The target is a CdiI immunity protein domain-containing protein from Enterobacterales.

Target sequence: MKDINVFGLDSLIALYFGQNYDLFGSGESVEAQIDAWIADTPPALRHGLIGDIDQFTEESDNLEEDFENRYGAEFSTELWDTTPVDFLSLLKKKVTSSLS

Starting minibinder: SSYIEKLFEIVEEADNAEELLEKLKEFIKELIENGIFPGAEAFLDLLDKLENNLDEYNDERISEMLLMIVNKIIKVMPKYADDADDDDDDDDN

Backbone model:
Amino acid sequence: MKDINVFGLDSLIALYFGQNYDLFGSGESVEAQIDAWIADTPPALRHGLIGDIDQFTEESDNLEEDFENRYGAEFSTELWDTTPVDFLSLLKKKVTSSLS
Amino acid sequence: SSYIEKLFEIVEEADNAEELLEKLKEFIKELIENGIFPGAEAFLDLLDKLENNLDEYNDERISEMLLMIVNKIIKVMPKYADDADDDDDDDDN
Repeated sequence: MKDINVFGLDSLIALYFGQNYDLFGSGESVEAQIDAWIADTPPALRHGLIGDIDQFTEESDNLEEDFENRYGAEFSTELWDTTPVDFLSLLKKKVTSSLS
Repeated sequence: SSYIEKLFEIVEEADNAEELLEKLKEFIKELIENGIFPGAEAFLDLLDKLENNLDEYNDERISEMLLMIVNKIIKVMPKYADDADDDDDDDDN
């Protein structure tokens, strides 16, 4: 995967799922952190995130490997009881629903 | 506290997105140097990433991203900046 610019996705993961995730949401679940991000983020940037997810997915030949290479040092999807595919799917679904 | 006031001054006084980015980086470095809150380095890393990719965005987009970062700093900084600045948060006396 080439180095792509998905700043909204990078920001969400670094802040809401990184070492200090509990500053930004309850930490109860992936859903709780996503809900916190939606509450904190204006619609224009929520649209930007959906675009970032689409770009990451379209540019990836192996989504699990590419996600782990980019985010695995700060975000263990296993510890959050999810996978890269399931996380991105849920994230896109919840953020899209917040805009309708 | 005085850190929150500094942040508002930076946002108000910056003339453009690149100046805002530069001033926010210096502000976050000050928070790190003074031990104000443990999440500050994540913000600096994001600002560095945005700075390295400035040519990917127009000024309006950069401003939106920076204001998102400011709003998230505002969300978390009062939990630590007020405590670290030794405001009188104990009134049990």

All structures and binding outcomes here are computed, and none is measured.

## Design 1

The binder takes P38L, F43M and L46N. P38 grazes target N20, F43 rests on target L15 and F24, and L46 on target F7, S11 and L15. From what the model says, the set likely diminishes binding sharply, so the start remains the running best.

M43 keeps the same partners, while N46 hydrogen-bonds to S11 but leaves L15. An amide may suit this largely nonpolar patch poorly.

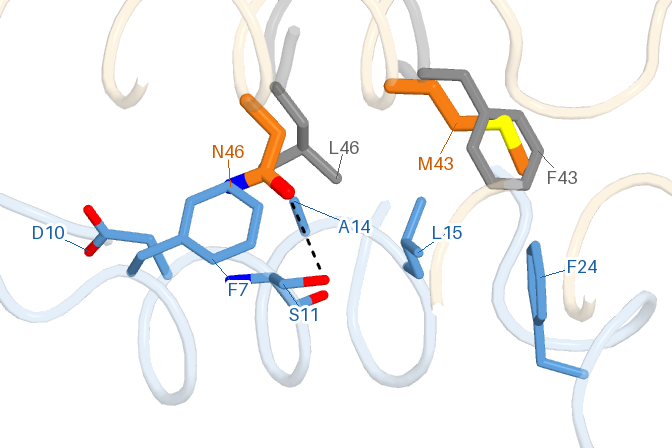
Binder L46N and F43M by target F7, S11, L15 and F24, with old side chains gray, new ones orange and target residues blue. Throughout, dashed lines are the polar contacts of just the one model drawn; the discussion ignores those that don't recur across predictions.

## Design 2

L50I changes a residue lying on target F7, and R61N one that skims target L45 and G48. The binder is predicted to be much looser than the running best, and both are dropped.

I50 still meets F7, but N61 has no stable partner. Binder I69 loses F7, and binder N53 and Y57 lose contacts with target N5, suggesting that this end sits less snugly.

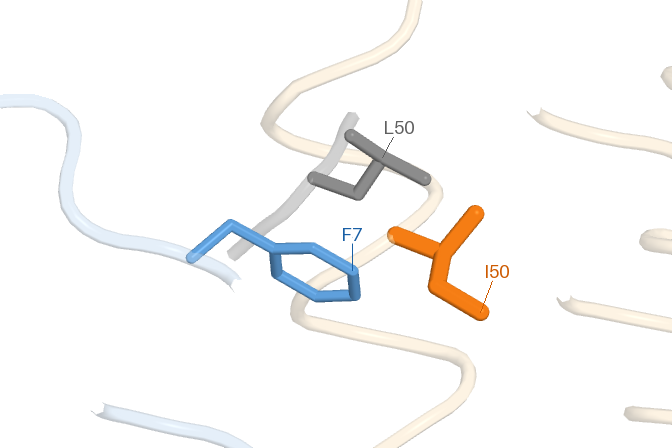
Binder L50I beside target F7.

## Design 3

Y57E replaces a hydrogen-bond partner of target N5, and V76F a residue nestled against target L23 and F24. Model output for the pair is severely impaired binding, and neither is kept.

No reliable bound arrangement emerges. Phenylalanine may crowd the valine's space, or the acidic target may repel glutamate.

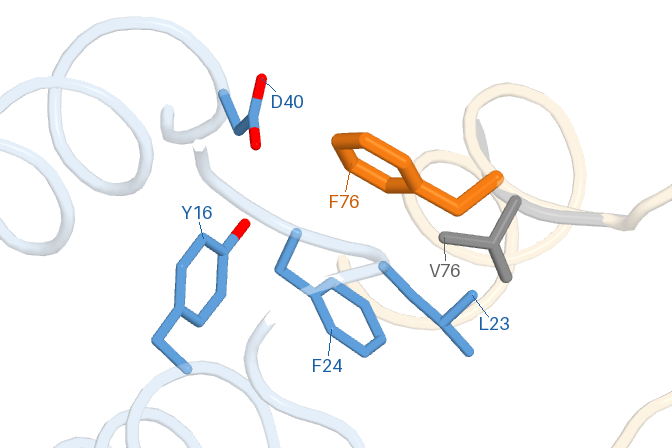
Binder V76F laid onto the earlier pose, near target L23 and F24.

## Design 4

R61N, at the edge of target L45, now accompanies V76I, against target L23 and F24. As far as predicted binding goes, the pair is strongly detrimental and is discarded.

I76 keeps both partners, N61 has none, and binder K75 slips off F24. R61N is shared with design 2, so the arginine may matter more than its light contact suggests.

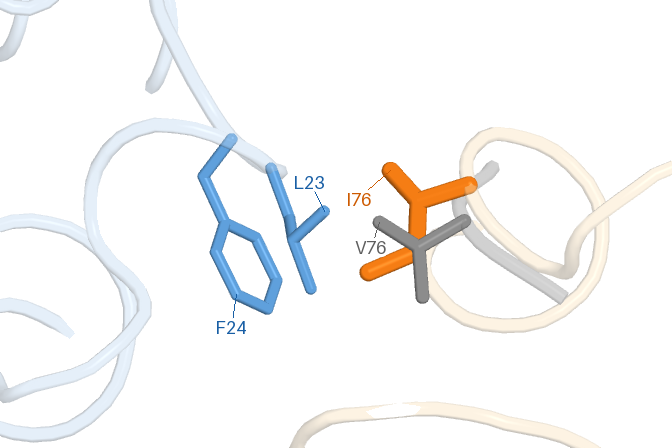
Binder V76I against target L23 and F24.

## Design 5

P38V, E56P and K79M alter residues that only brush target N20, N5 and L23, respectively. The model suggests they weaken binding greatly, leaving the start in place.

None of the new residues holds a contact, and binder Y57 loses its hydrogen bond to N5. Proline may distort the end of helix 3, just before Y57.

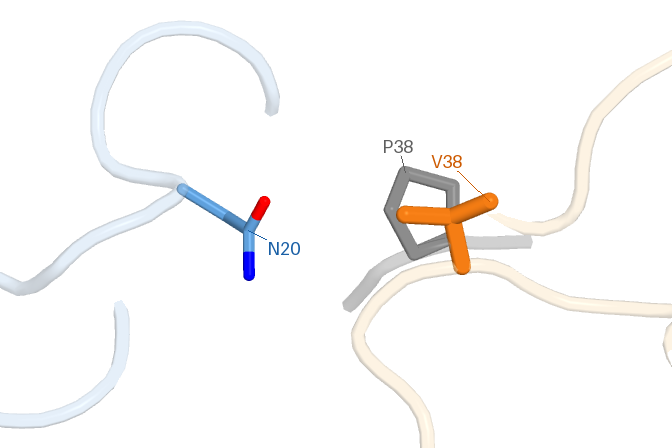
Binder P38V near target N20.

## Design 6

G39Q adds a side chain where glycine hardly reaches target N20 and L23, and E64A trims one at the fringe of target L45. The binder is likely tighter in the model and becomes the running best, carrying both mutations forward.

Q39 settles against N20 and L23, and binder L46 gains target A14. A64 stays peripheral, but removes a negative charge near an acidic target. Either change could be responsible.

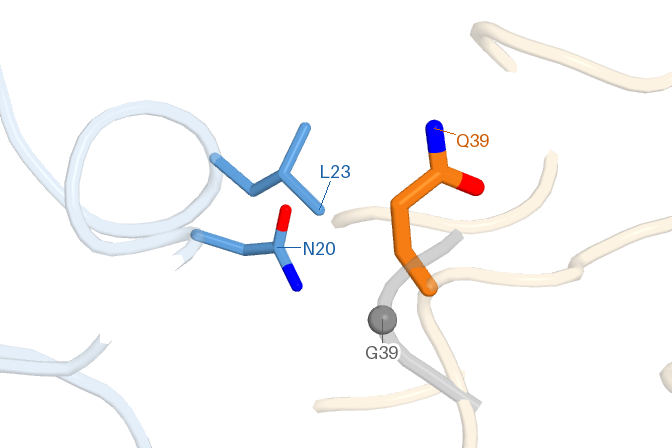
Binder G39Q with target N20 and L23.

## Design 7

M65H changes a residue resting on target F7, and Y80F one with no lasting contact in the running best. The model returns impaired binding, so neither is adopted.

H65 touches F7 and target L45, F80 stays free, and binder K72 loses its hydrogen bond to target T41. Flexible, nonpolar methionine probably suits F7 better than a polar ring does.

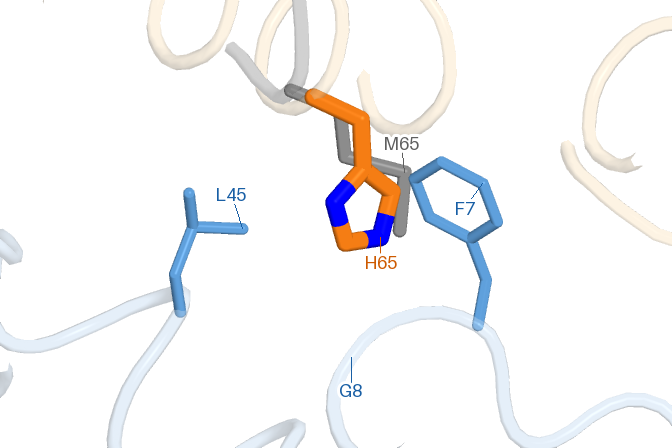
Binder M65H near target F7 and L45.

## Design 8

The mutations are L50F, K72M and K75F. L50 lies on target F7, K72 hydrogen-bonds to target Y16 and T41, and K75 bonds to the backbone of target F24 and pairs with target D40. For predicted binding, the set is highly detrimental and is rejected.

The model cannot place this binder with confidence. Neither lysine replacement can form those polar bonds, which plausibly contributes.

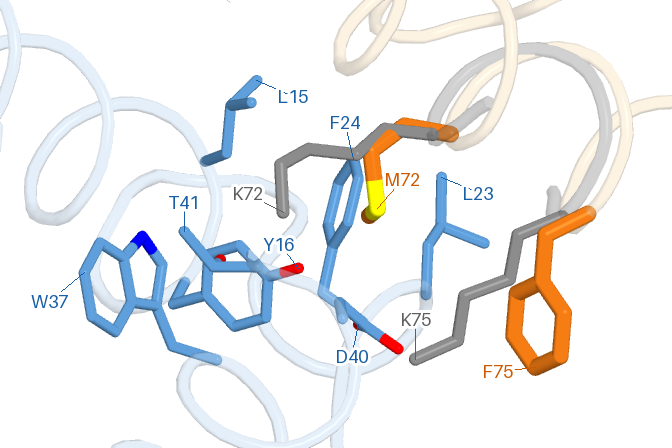
Binder K72M and K75F laid onto the earlier pose, around target Y16, F24, D40 and T41.

## Design 9

Q39L alters the contact with target N20 and L23, and E56N a residue now leaning on target N5. According to the model, they likely reduce binding a great deal, and design 6 stands.

L39 keeps N20 but trades L23 for target F24, while N56 still meets N5. These contacts do not explain so large a loss.

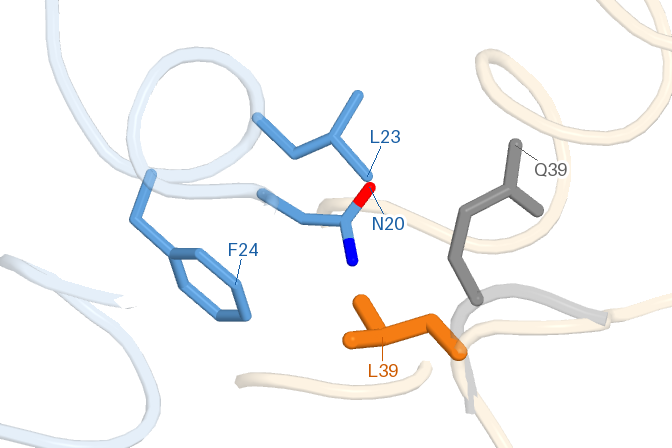
Binder Q39L among target N20, L23 and F24.

## Design 10

E56Q changes the residue against target N5, I69L one against target F7, and Y80F one without a stable partner. The predicted binder is tighter, and all three mutations enter the new running best.

Q56 adds a hydrogen bond to N5, L69 stays on F7, and F80 remains free. Glutamine keeps glutamate's reach, sheds its charge and can donate a hydrogen bond, making it a plausible but unproven source of the gain.

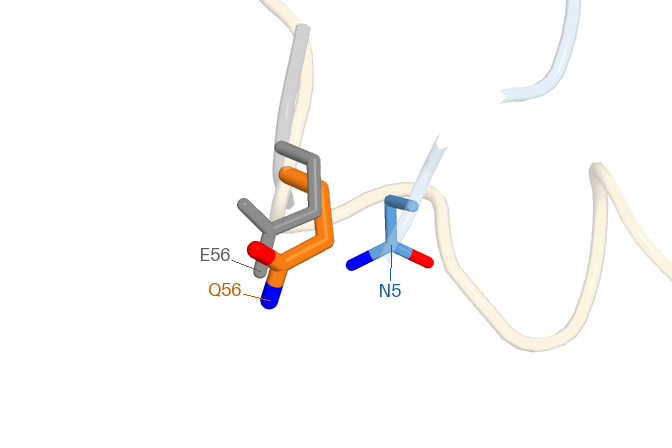
Binder E56Q beside target N5.

## Design 11

The binder takes S1P, M65H and K72R. S1 has no regular partner, M65 rests on target F7, and K72 bonds to target Y16 and T41. Modelled binding comes out impaired, and the set is dropped.

R72 keeps both bonds and also reaches target L15, F24 and D40, while H65 again adds target L45. More contacts need not help. M65H, shared with design 7, is a reasonable suspect.

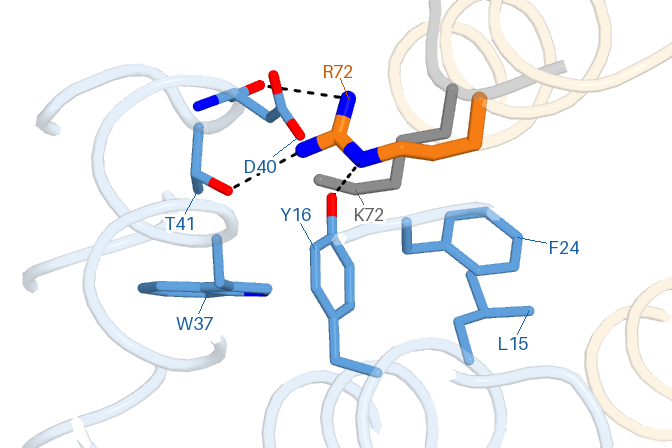
Binder K72R among target Y16, D40 and T41.

## Design 12

L50Y and L69F replace leucines that both press on target F7. Where predicted binding is concerned, this is very harmful, and the leucines stay.

No dependable pose results, as with the set containing L50F. The space around F7 may be too tight for more aromatic rings.

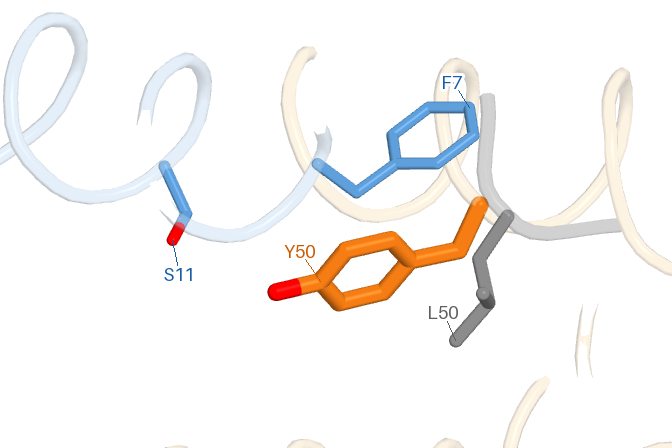
Binder L50Y near target F7 and S11.

## Design 13

The mutations are F37E, L46R and V76D. F37 grazes target L23, L46 spans target F7, D10, S11, A14 and L15, and V76 sits on target L23 and F24. The model indicates a steep fall in binding, so none is kept.

The binder finds no convincing placement. Each mutation puts a charge by nonpolar surface, where shedding its water is probably costly.

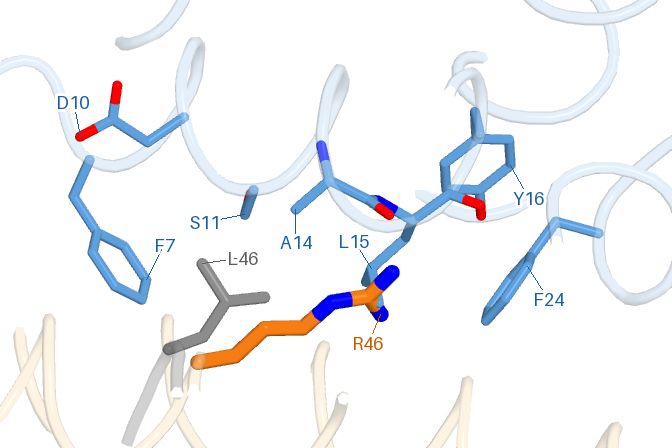
Binder L46R laid onto the earlier pose, by target F7, S11 and L15.

## Design 14

L46M alters the residue spanning target F7 to L15, Y57L one now only skimming target N5, V6 and F7, and K72R the partner of target Y16 and T41. The binder is expected to be far looser than the running best and is set aside.

The pose shifts. M46 retains only S11 and L15, L57 meets F7, and R72 turns to target F24 and D40. Binder K49 loses its salt bridge to target D10. Arginine kept lysine's bonds in design 11, so L46M or Y57L may drive the shift.

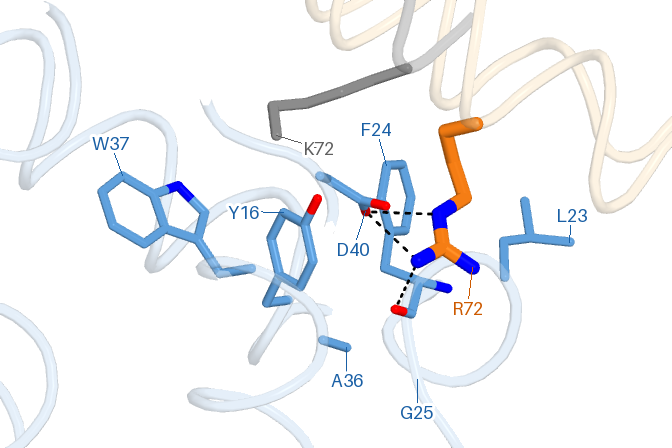
Binder K72R near target Y16, F24 and D40.

## Design 15

The binder takes A64I, K72F and V76A. A64 borders target L45, K72 bonds to target Y16 and T41, and V76 covers target L23 and F24. The model gives heavily impaired binding, and design 10 stays in place.

I64 reaches L45, A76 keeps its partners with less bulk, and F72 lies on Y16, F24 and target L15 without hydrogen bonds. The added nonpolar contact seemingly cannot replace what is lost.

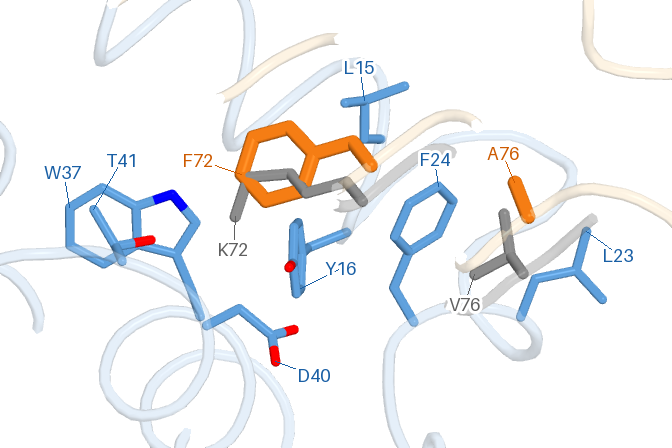
Binder K72F and V76A by target Y16, L23, F24 and T41.

## Design 16

L46M, on the target helix from F7 to L15, is paired with R61Q, at the margin of target L45 and G48. In terms of predicted binding, the pair is strongly unfavorable and is not retained.

M46 loses L15 and target D10, Q61 holds nothing, and binder L69 leaves F7. Branched leucine may fill this site better, though losing R61 again confounds the comparison.

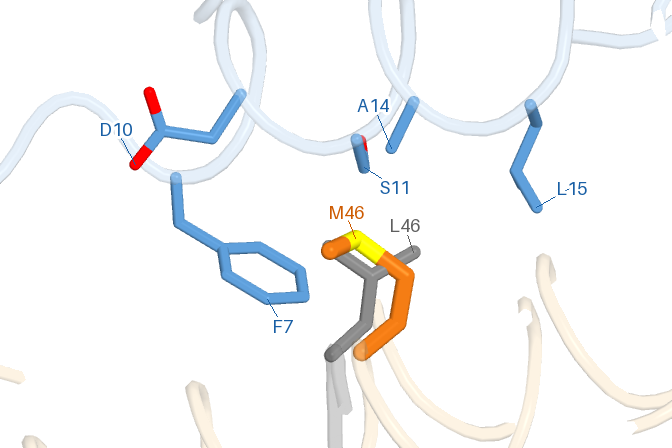
Binder L46M along target F7, S11, A14 and L15.

## Design 17

F37Y modifies a ring just touching target L23, and L46P replaces the leucine spanning target F7 to L15. By the model's account, binding likely drops sharply, and both are discarded.

Y37 rests on L23, but P46 no longer reaches L15. Proline also lacks a backbone NH and may disrupt helix 3.

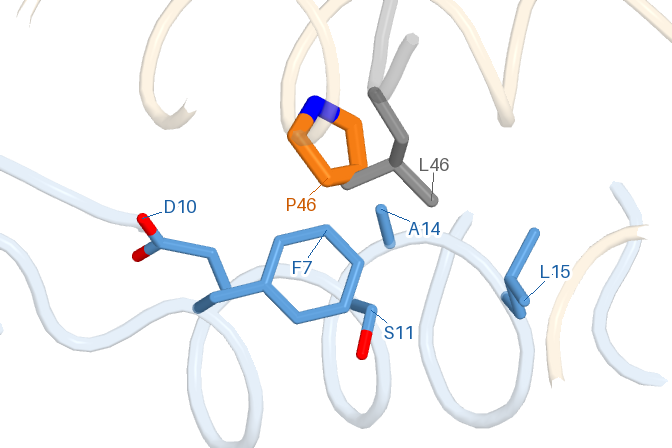
Binder L46P near target F7, A14 and L15.

## Design 18

The mutations are A42S, F43Y and K72N. A42 brushes target A14 and L15, F43 lies on target L15 and F24, and K72 bonds to target Y16 and T41. The binder is predicted to be much looser, and the running best is unchanged.

Its placement is uncertain. The new hydroxyls may be ill suited to nonpolar neighbors, and asparagine is probably too short to replace lysine.

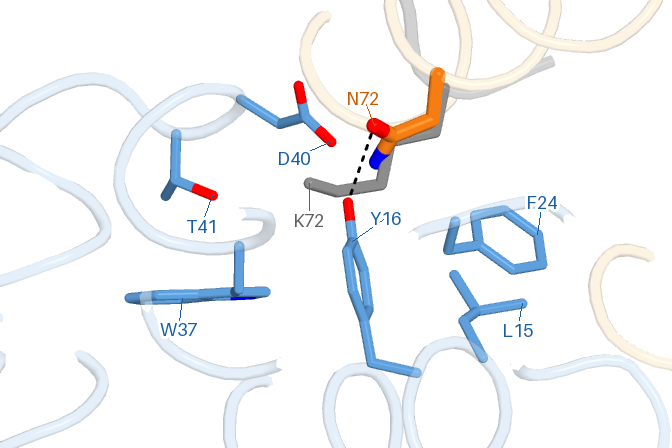
Binder K72N near target Y16 and T41.

## What the target wants

The best overall is design 10, carrying G39Q, E56Q, E64A, I69L and Y80F. It has a confidently modelled interface and is predicted to bind better than the start.

Final sequence: SSYIEKLFEIVEEADNAEELLEKLKEFIKELIENGIFPQAEAFLDLLDKLENNLDQYNDERISAMLLMLVNKIIKVMPKFADDADDDDDDDDN

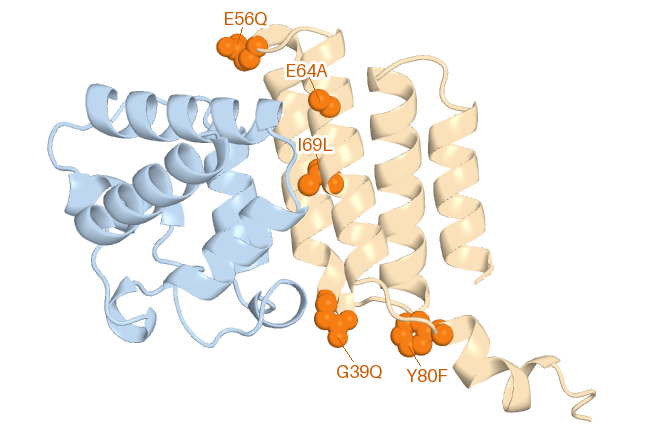
The final complex, with the target pale blue, the binder pale orange and side chains that differ from the start as orange spheres.

Mutations always came in groups, so preferences at single positions are inferences. The predictions favor a close-fitting nonpolar core on binder helices 3 and 4. Binder L46, L50, M65 and L69 surround target F7, binder F43 and V76 cover target L15, L23 and F24, and binder M68 meets target L45.

Around that core, they favor long polar side chains on the binder: Q39 against target N20 and L23, Q56 bonding to target N5, K72 bonding to target Y16 and T41, and K49 and K75 pairing with target D10 and D40.

They favor keeping binder L46, K72, V76 and the lightly engaged R61, since every design replacing one fares worse. They weigh against charges or extra aromatic bulk in the core, histidine at binder position 65, and proline at binder positions 46 and 56.